Interviewer: The target is a nitroreductase family deazaflavin-dependent oxidoreductase from Actinomycetes.

Target sequence: MKEYQANAGRVGGALTGMDLLLLTTTGARSGKPRTILTVYFPDHDRYLLVASNFGKPHHPGWYHNLVSTPEVTVQVGGEQFAAHAVVLDGAERDHAFDRVTARYPFYAAYQDGVTRTIPVVALTRTDQA

Starting minibinder: MSKEEFEEAKKKVKSSIKAGNPDSIEFKLTPEELEAYFELSKEYGNDMGYVMEKMLEWLEEQQ

The predicted pose of the binder on its target:
């Protein structure tokens, strides 16, 4: 029998219910790759990310990184691809944020706790470019 | 990234998920380590907890 936490959780799905991806950005100051694990929301052919930074008053470093260098790498579902990041604004940001918070209500609580508008970022796969 | 640093990051992911408040957790992986993680994710599927345990084993083997 393989030794892992299967008895306390299910094999092949122990962390289900969360859509998670790895995002690799180029550090805005260092120029070095920086990798985060984050929740995403699928939106047609895009992946939406919310730059909530756990409700802290400043945007997370990965947000600043992708603003500086919008070409990023995504790893999700056993796949790796290049993507282009776009920060949504105006009504598009608001509609996206509403859809994300319908799925992940904790983002609304974060927005209520800060004065900054929490950014929503759309990632589009660029392997067709 | 040391095994110890990766283990701490994994604990934060698990804690965030148990609390129902996952957000983003940074893993300071080198390009070689990121590739290893990707290969493990292909072999062991989308069970992120299991993939992370295998990544800890891989990191230990590199020391």
């Amino acid at each position: 029998m393989k030794e892992y936490q299967a008895n306390a959780g299910r094999v092949g799905g122990a962390l289900t219910g969360m859509d998670l991806l790895l995002l690799t950005t180029t550090g805005a100051r260092s120029g070095k790759p920086r990798t985060i694990l984050t929740v995403y929301f699928p939106d047609h052919d895009r992946y939406l990310l919310v730059a909530s930074n756990f409700g802290k008053p400043h945007h997370p470093g990965w947000y600043h990184n992708l603003v500086s260098t919008p070409e990023v790498t995504v790893q999700v579902g056993g796949e790796q691809f290049a993507a282009h990041a776009v920060v949504l604004d105006g009504a598009e940001r608001d509609h996206a944020f509403d859809r994300v918070t319908a799925r992940y209500p904790f983002y609304a609580a974060y927005q209520d706790g800060v004065t900054r508008t929490i950014p929503v970022v759309a990632l589009t796969r660029t392997d067709q470019a | 990234m040391s095994k110890e640093e990766f283990e701490e990051a994994k604990k934060k992911v698990k804690s965030s998920i148990k609390a129902g408040n996952p957000d983003s957790i940074e893993f300071k992986l080198t390009p070689e380590e990121l590739e290893a993680y990707f290969e493990l994710s292909k072999e062991y599927g989308n069970d992120m907890g299991y993939v992370m345990e295998k990544m800890l084993e891989w990191l230990e083997e590199q020391q």

Designer: All structures and binding outcomes here are computational predictions, and none has been measured.

Interviewer: How does the first trial, Leu34Lys/Phe38Ile in the binder, fare?

Designer: It scores below the start, which remains the running best. In helix 2, a charged side chain replaces a hydrophobic one and an aromatic ring is removed. Neither design has a reliable placement on the target, so contacts cannot explain the loss.

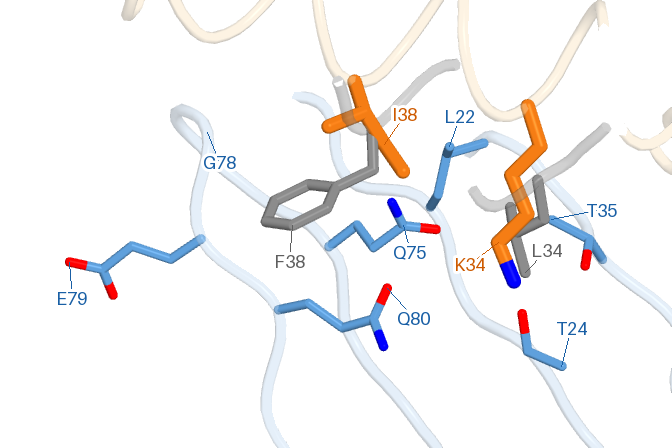
Leu34Lys/Phe38Ile near target Leu22, Gln75 and Gln80, with old side chains gray, new ones orange and target residues blue. In every panel, a dashed line is a polar contact in that particular model; a bond that most other predictions lack is treated as absent in the text.

Interviewer: What about pairing the latter mutation differently, as Ser24Glu/Phe38Ile?

Designer: Predicted binding is weaker than the start's. This adds an acid to a binder loop, and the pose stays uncertain. Both losing pairs contain Phe38Ile, but neither isolates it.

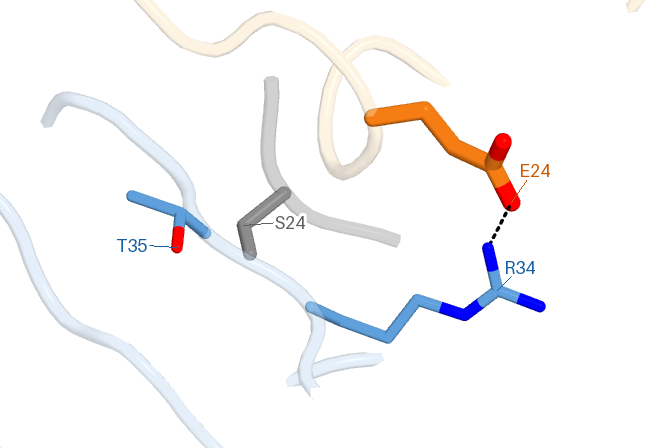
Ser24Glu near target Arg34 and Thr35, with the old binder laid onto the new pose.

Interviewer: And Asn21Asp/Glu35Gln?

Designer: That is also a predicted loss against the start. The binder gains a negative charge in a loop and loses one in helix 2, with no dependable pose to interpret.

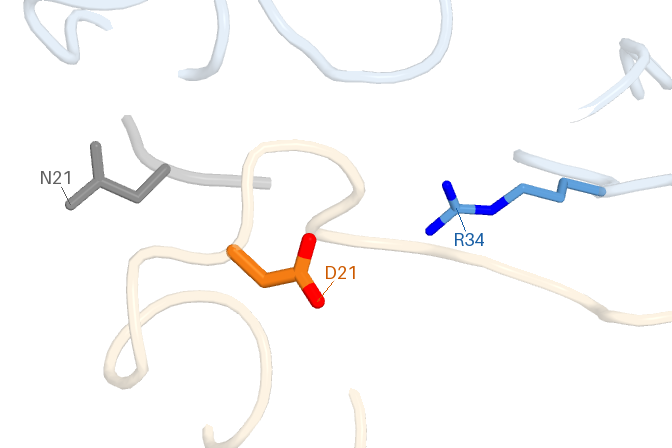
Asn21Asp near target Arg34, with the old binder superimposed on the new pose.

Interviewer: What does Phe27Gly/Asn46Tyr do?

Designer: It is inferior by the score, so the start stays. One binder loop loses an aromatic ring and another gains one, but how either meets the target is unresolved.

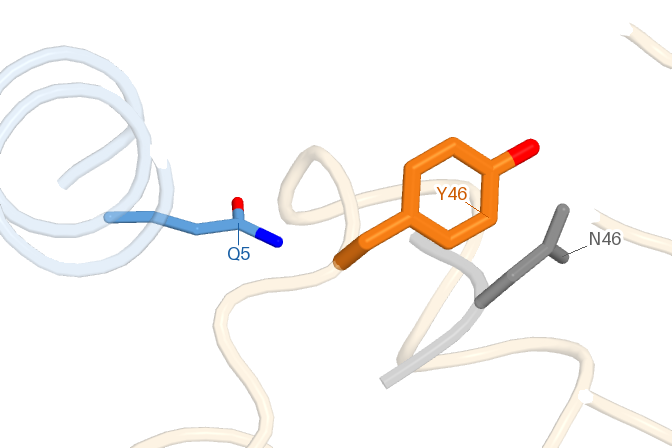
Asn46Tyr near target Gln5, with the old binder overlaid on the new pose.

Interviewer: How about Lys14Glu/Tyr37Gln?

Designer: It is predicted to boost binding greatly and becomes the running best. The binder now has a well-defined pose: its Glu14, in helix 1, rests against target loop residues Ala14 and Leu15, while its Gln37, in helix 2, meets target Leu22. Reversing the charge or removing the bulky ring may help the helices settle, but the effects are not separated.

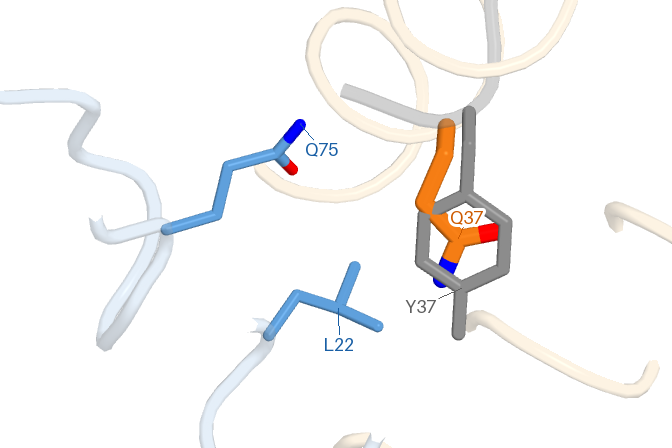
Tyr37Gln beside target Leu22 and Gln75.

Interviewer: What happens with Asp23Ile/Gln37Tyr?

Designer: It scores below the running best. Binder loop residue Asp23 hydrogen-bonds to target Ser52, Tyr110 and the backbone of Asn53 and Phe54. Isoleucine's side chain cannot do that, and it lies against target Leu20 and Val39 instead, with backbone bonds to Thr38 and Val39. Either residue at binder position 37 touches target Leu22. The lost polar network is a plausible cause, though the restored tyrosine may contribute.

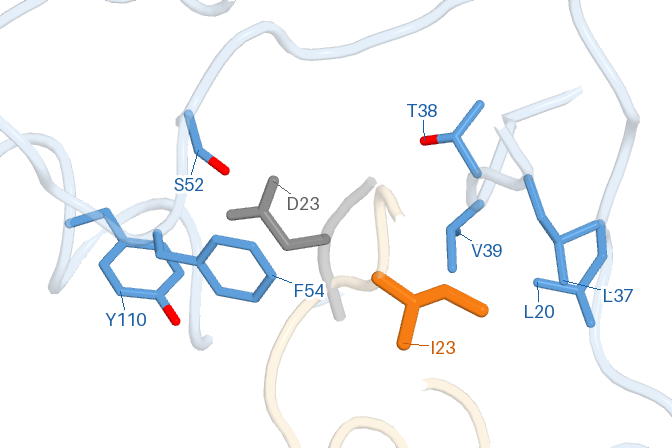
Asp23Ile among target Leu20, Val39, Ser52, Phe54 and Tyr110.

Interviewer: And Asn21Leu/Asp47Ser?

Designer: Predicted binding is far weaker, and the pose becomes uncertain. In the running best, binder Asn21 sits against target Phe106 and Tyr110, bonding to the latter through its backbone, whereas binder Asp47 only grazes the target. That suggests position 21 matters more, without establishing it.

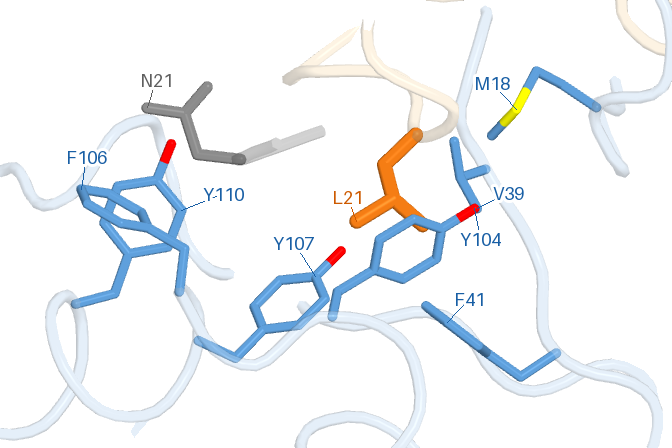
Asn21Leu near target Phe106, Tyr107 and Tyr110, with the variant laid onto the earlier design's pose.

Interviewer: What about Asn21Lys alone?

Designer: This is a predicted gain, and it carries forward. Binder Lys21 keeps the backbone hydrogen bond to target Tyr110, although the asparagine's packing disappears, as does the contact between binder Glu26 and target Ile36. The contacts do not explain the improvement.

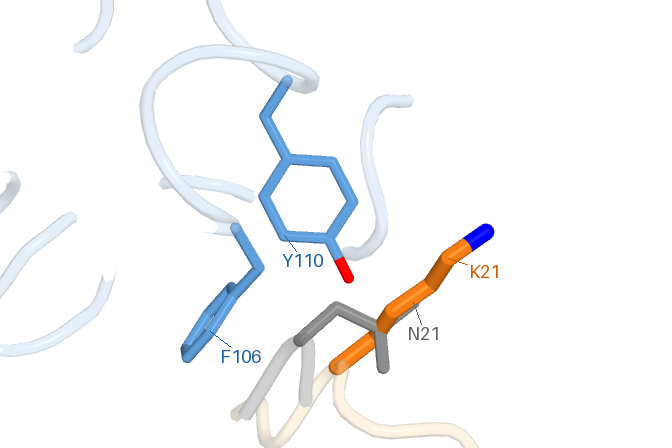
Asn21Lys beside target Phe106 and Tyr110.

Interviewer: How does Glu14Tyr/Pro22Met compare?

Designer: It is predicted to diminish binding. Binder Tyr14 touches the same target residues as the glutamate. In the binder loop, Pro22 contacts target Val39 and Phe106, while methionine leaves Phe106 and adds Met18, Leu20 and Leu37. The backbone hydrogen bond from binder Leu34 to target Gln75 also goes. Proline's rigidity may be worth more than extra hydrophobic contact, but either mutation could be responsible.

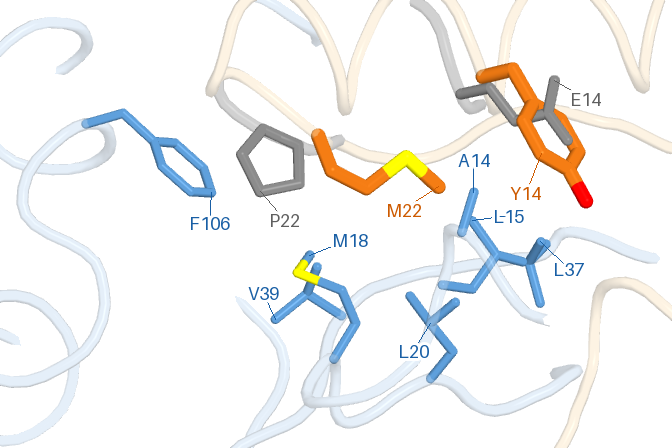
Glu14Tyr/Pro22Met with target Ala14, Leu15, Met18, Val39 and Phe106.

Interviewer: What comes of Phe38Lys/Glu53Met?

Designer: The pair is inferior by the score. Binder Phe38 spreads across target strand residues Gln75, Glu79 and Gln80, of which lysine keeps only Gln80. Binder Met53, in helix 3, gains packing against target Val11, and binder Ser41 replaces Leu34 in bonding to target Gln75. These gains may not repay the loss of a broad, flat ring.

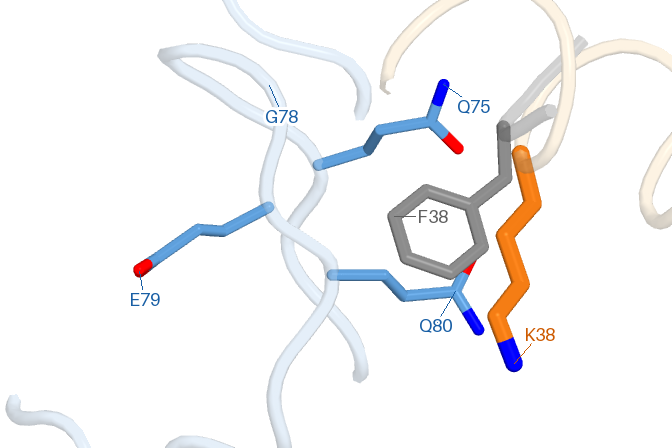
Phe38Lys facing target Gln75, Glu79 and Gln80.

Interviewer: And Gly49Ser/Tyr50Glu, in helix 3?

Designer: Predicted binding is essentially unchanged, so the running best stays. Binder Ser49 adds hydrogen bonds to the backbone of target Leu15 and Thr16, while Glu50 gives up the tyrosine's contact with target Val11. The effects may cancel, or both may be small.

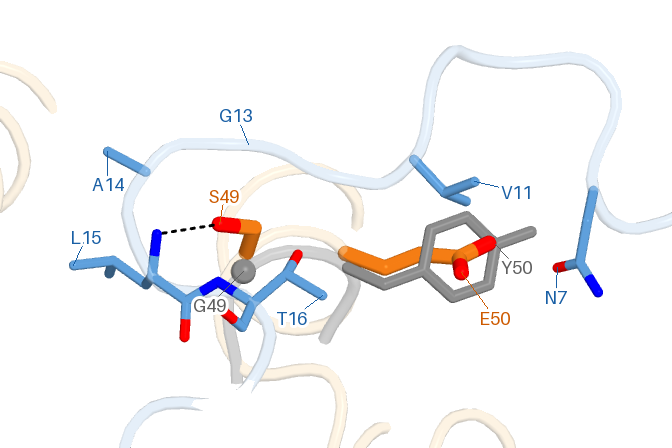
Gly49Ser/Tyr50Glu near target Val11, Gly13, Leu15 and Thr16.

Interviewer: What does Asp23Gly/Asn46Asp do?

Designer: It brings a large predicted loss. Glycine removes the binder carboxylate that bonds to target Ser52 and the Phe54 backbone. Binder Asp46 only brushes target Gly77, where the asparagine packs, and the pose shifts. This again points to Asp23 as an anchor, although again a second mutation accompanies it.

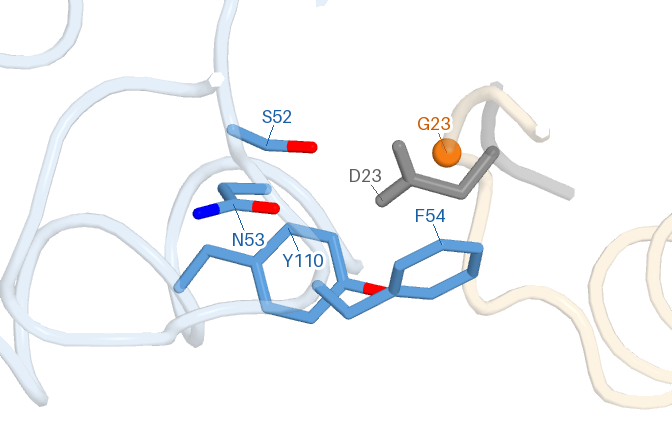
Asp23Gly beside target Ser52, Asn53, Phe54 and Tyr110.

Interviewer: How does Val13Trp fare?

Designer: It scores far below the running best. Binder Val13, in helix 1, fits against target Leu15 and Leu37. Tryptophan trades Leu15 for Leu20, and binder Glu14 and Lys18 lose their hold on the target loop around Ala14. The large ring probably pushes this stretch of helix away.

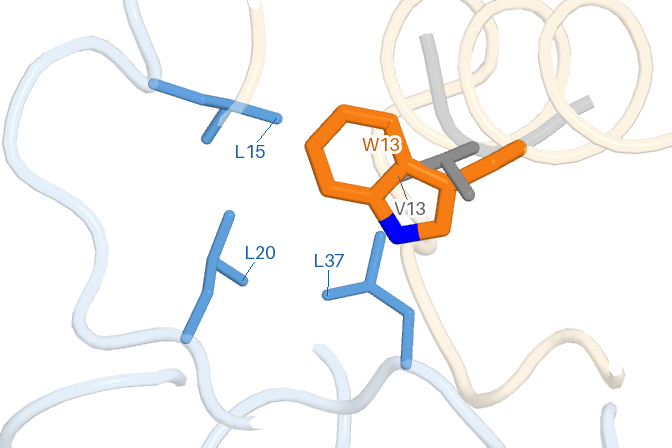
Val13Trp among target Leu15, Leu20 and Leu37.

Interviewer: What about Ser24Val?

Designer: Predicted binding is much weaker. Binder Ser24 touches target Thr38 and hydrogen-bonds to Trp62. Valine contacts both, plus target Ile36, but lacks the bond, and neighbouring binder Asp23 loses its packing on target Asn53. A small polar residue seems to suit this loop better than a branched hydrophobic one.

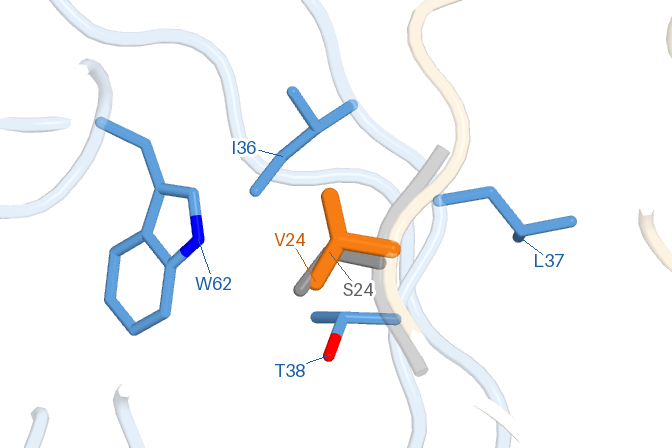
Ser24Val near target Ile36, Thr38 and Trp62.

Interviewer: And Gly45Pro/Asp47Asn?

Designer: It is superior by the score and becomes the running best. Both binder loop residues stay peripheral: Pro45 newly skims target Gly77 and Gly78, and Asn47, like the aspartate, skims Val11 and Thr16. Binder Met52 gains contact with target Leu37. A stiffer or less charged loop may seat helix 3 better, but neither mutation can take the credit alone.

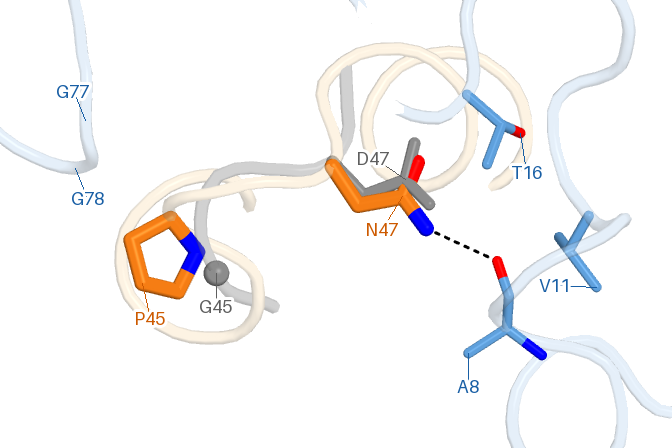
Gly45Pro/Asp47Asn near target Val11, Thr16, Gly77 and Gly78.

Interviewer: What happens with Ser41Asp?

Designer: It is predicted to diminish binding sharply. Binder Ser41, in helix 2, lightly touches target Gly78. Aspartate finds no consistent contact, the pose moves, and binder Leu34 loses its backbone bond to target Gln75. A charge may be hard to accommodate so close to the target surface.

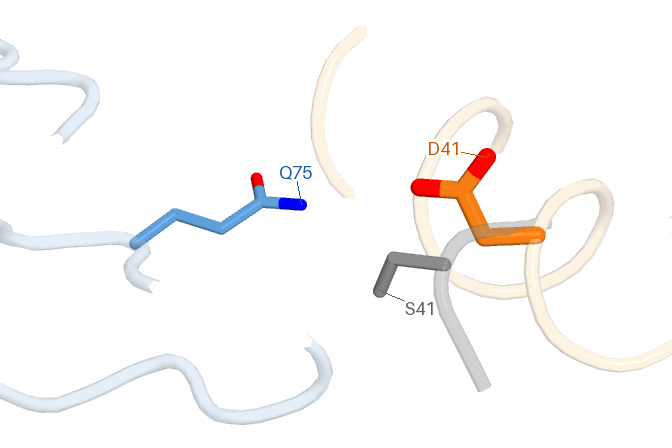
Ser41Asp near target Gln75, with the old binder laid onto the new pose.

Interviewer: Which design ranks highest overall?

Designer: The one carrying Lys14Glu/Asn21Lys/Tyr37Gln/Gly45Pro/Asp47Asn, whose predicted binding is far stronger than the start's.

Its sequence: MSKEEFEEAKKKVESSIKAGKPDSIEFKLTPEELEAQFELSKEYPNNMGYVMEKMLEWLEEQQ

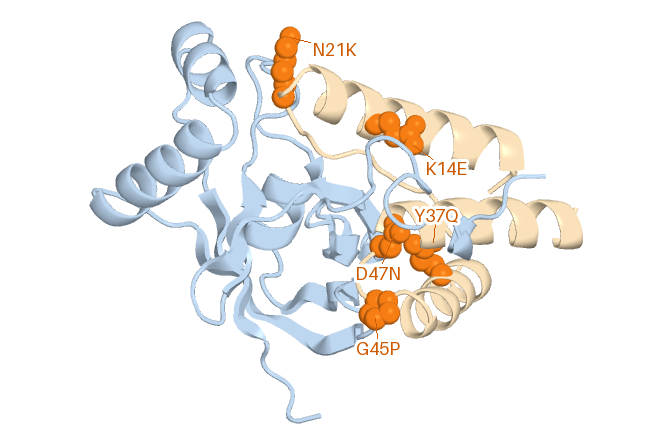
The final complex, with the target pale blue, the binder pale orange and side chains that differ from the start as orange spheres.

Interviewer: What does this target want from a binder?

Designer: The predictions favor a binder loop that pairs with a target strand, with binder Ile25 and Phe27 bonding backbone to backbone with target Leu37 and Thr35. That loop does best with Asp23 bonding to target Ser52 and the adjoining backbone, a small Ser24 beside target Trp62, and Lys21 and Pro22, which in the final model lie against the target's aromatic Tyr104, Phe106 and Tyr110.

Around it, they favor a compact hydrophobic residue at binder position 13, which joins binder Met48 and Met52 on target Leu37, and probably an aromatic ring at position 38. The binder pairs Glu14 with Gln37 and Pro45 with Asn47 are each favored as a pair.

They most clearly disfavor tryptophan at binder position 13, valine at 24 and aspartate at 41, and the paired trials also argue against replacing Asp23. Extra hydrophobic contact does not appear to pay when it costs the loop its hydrogen bonds.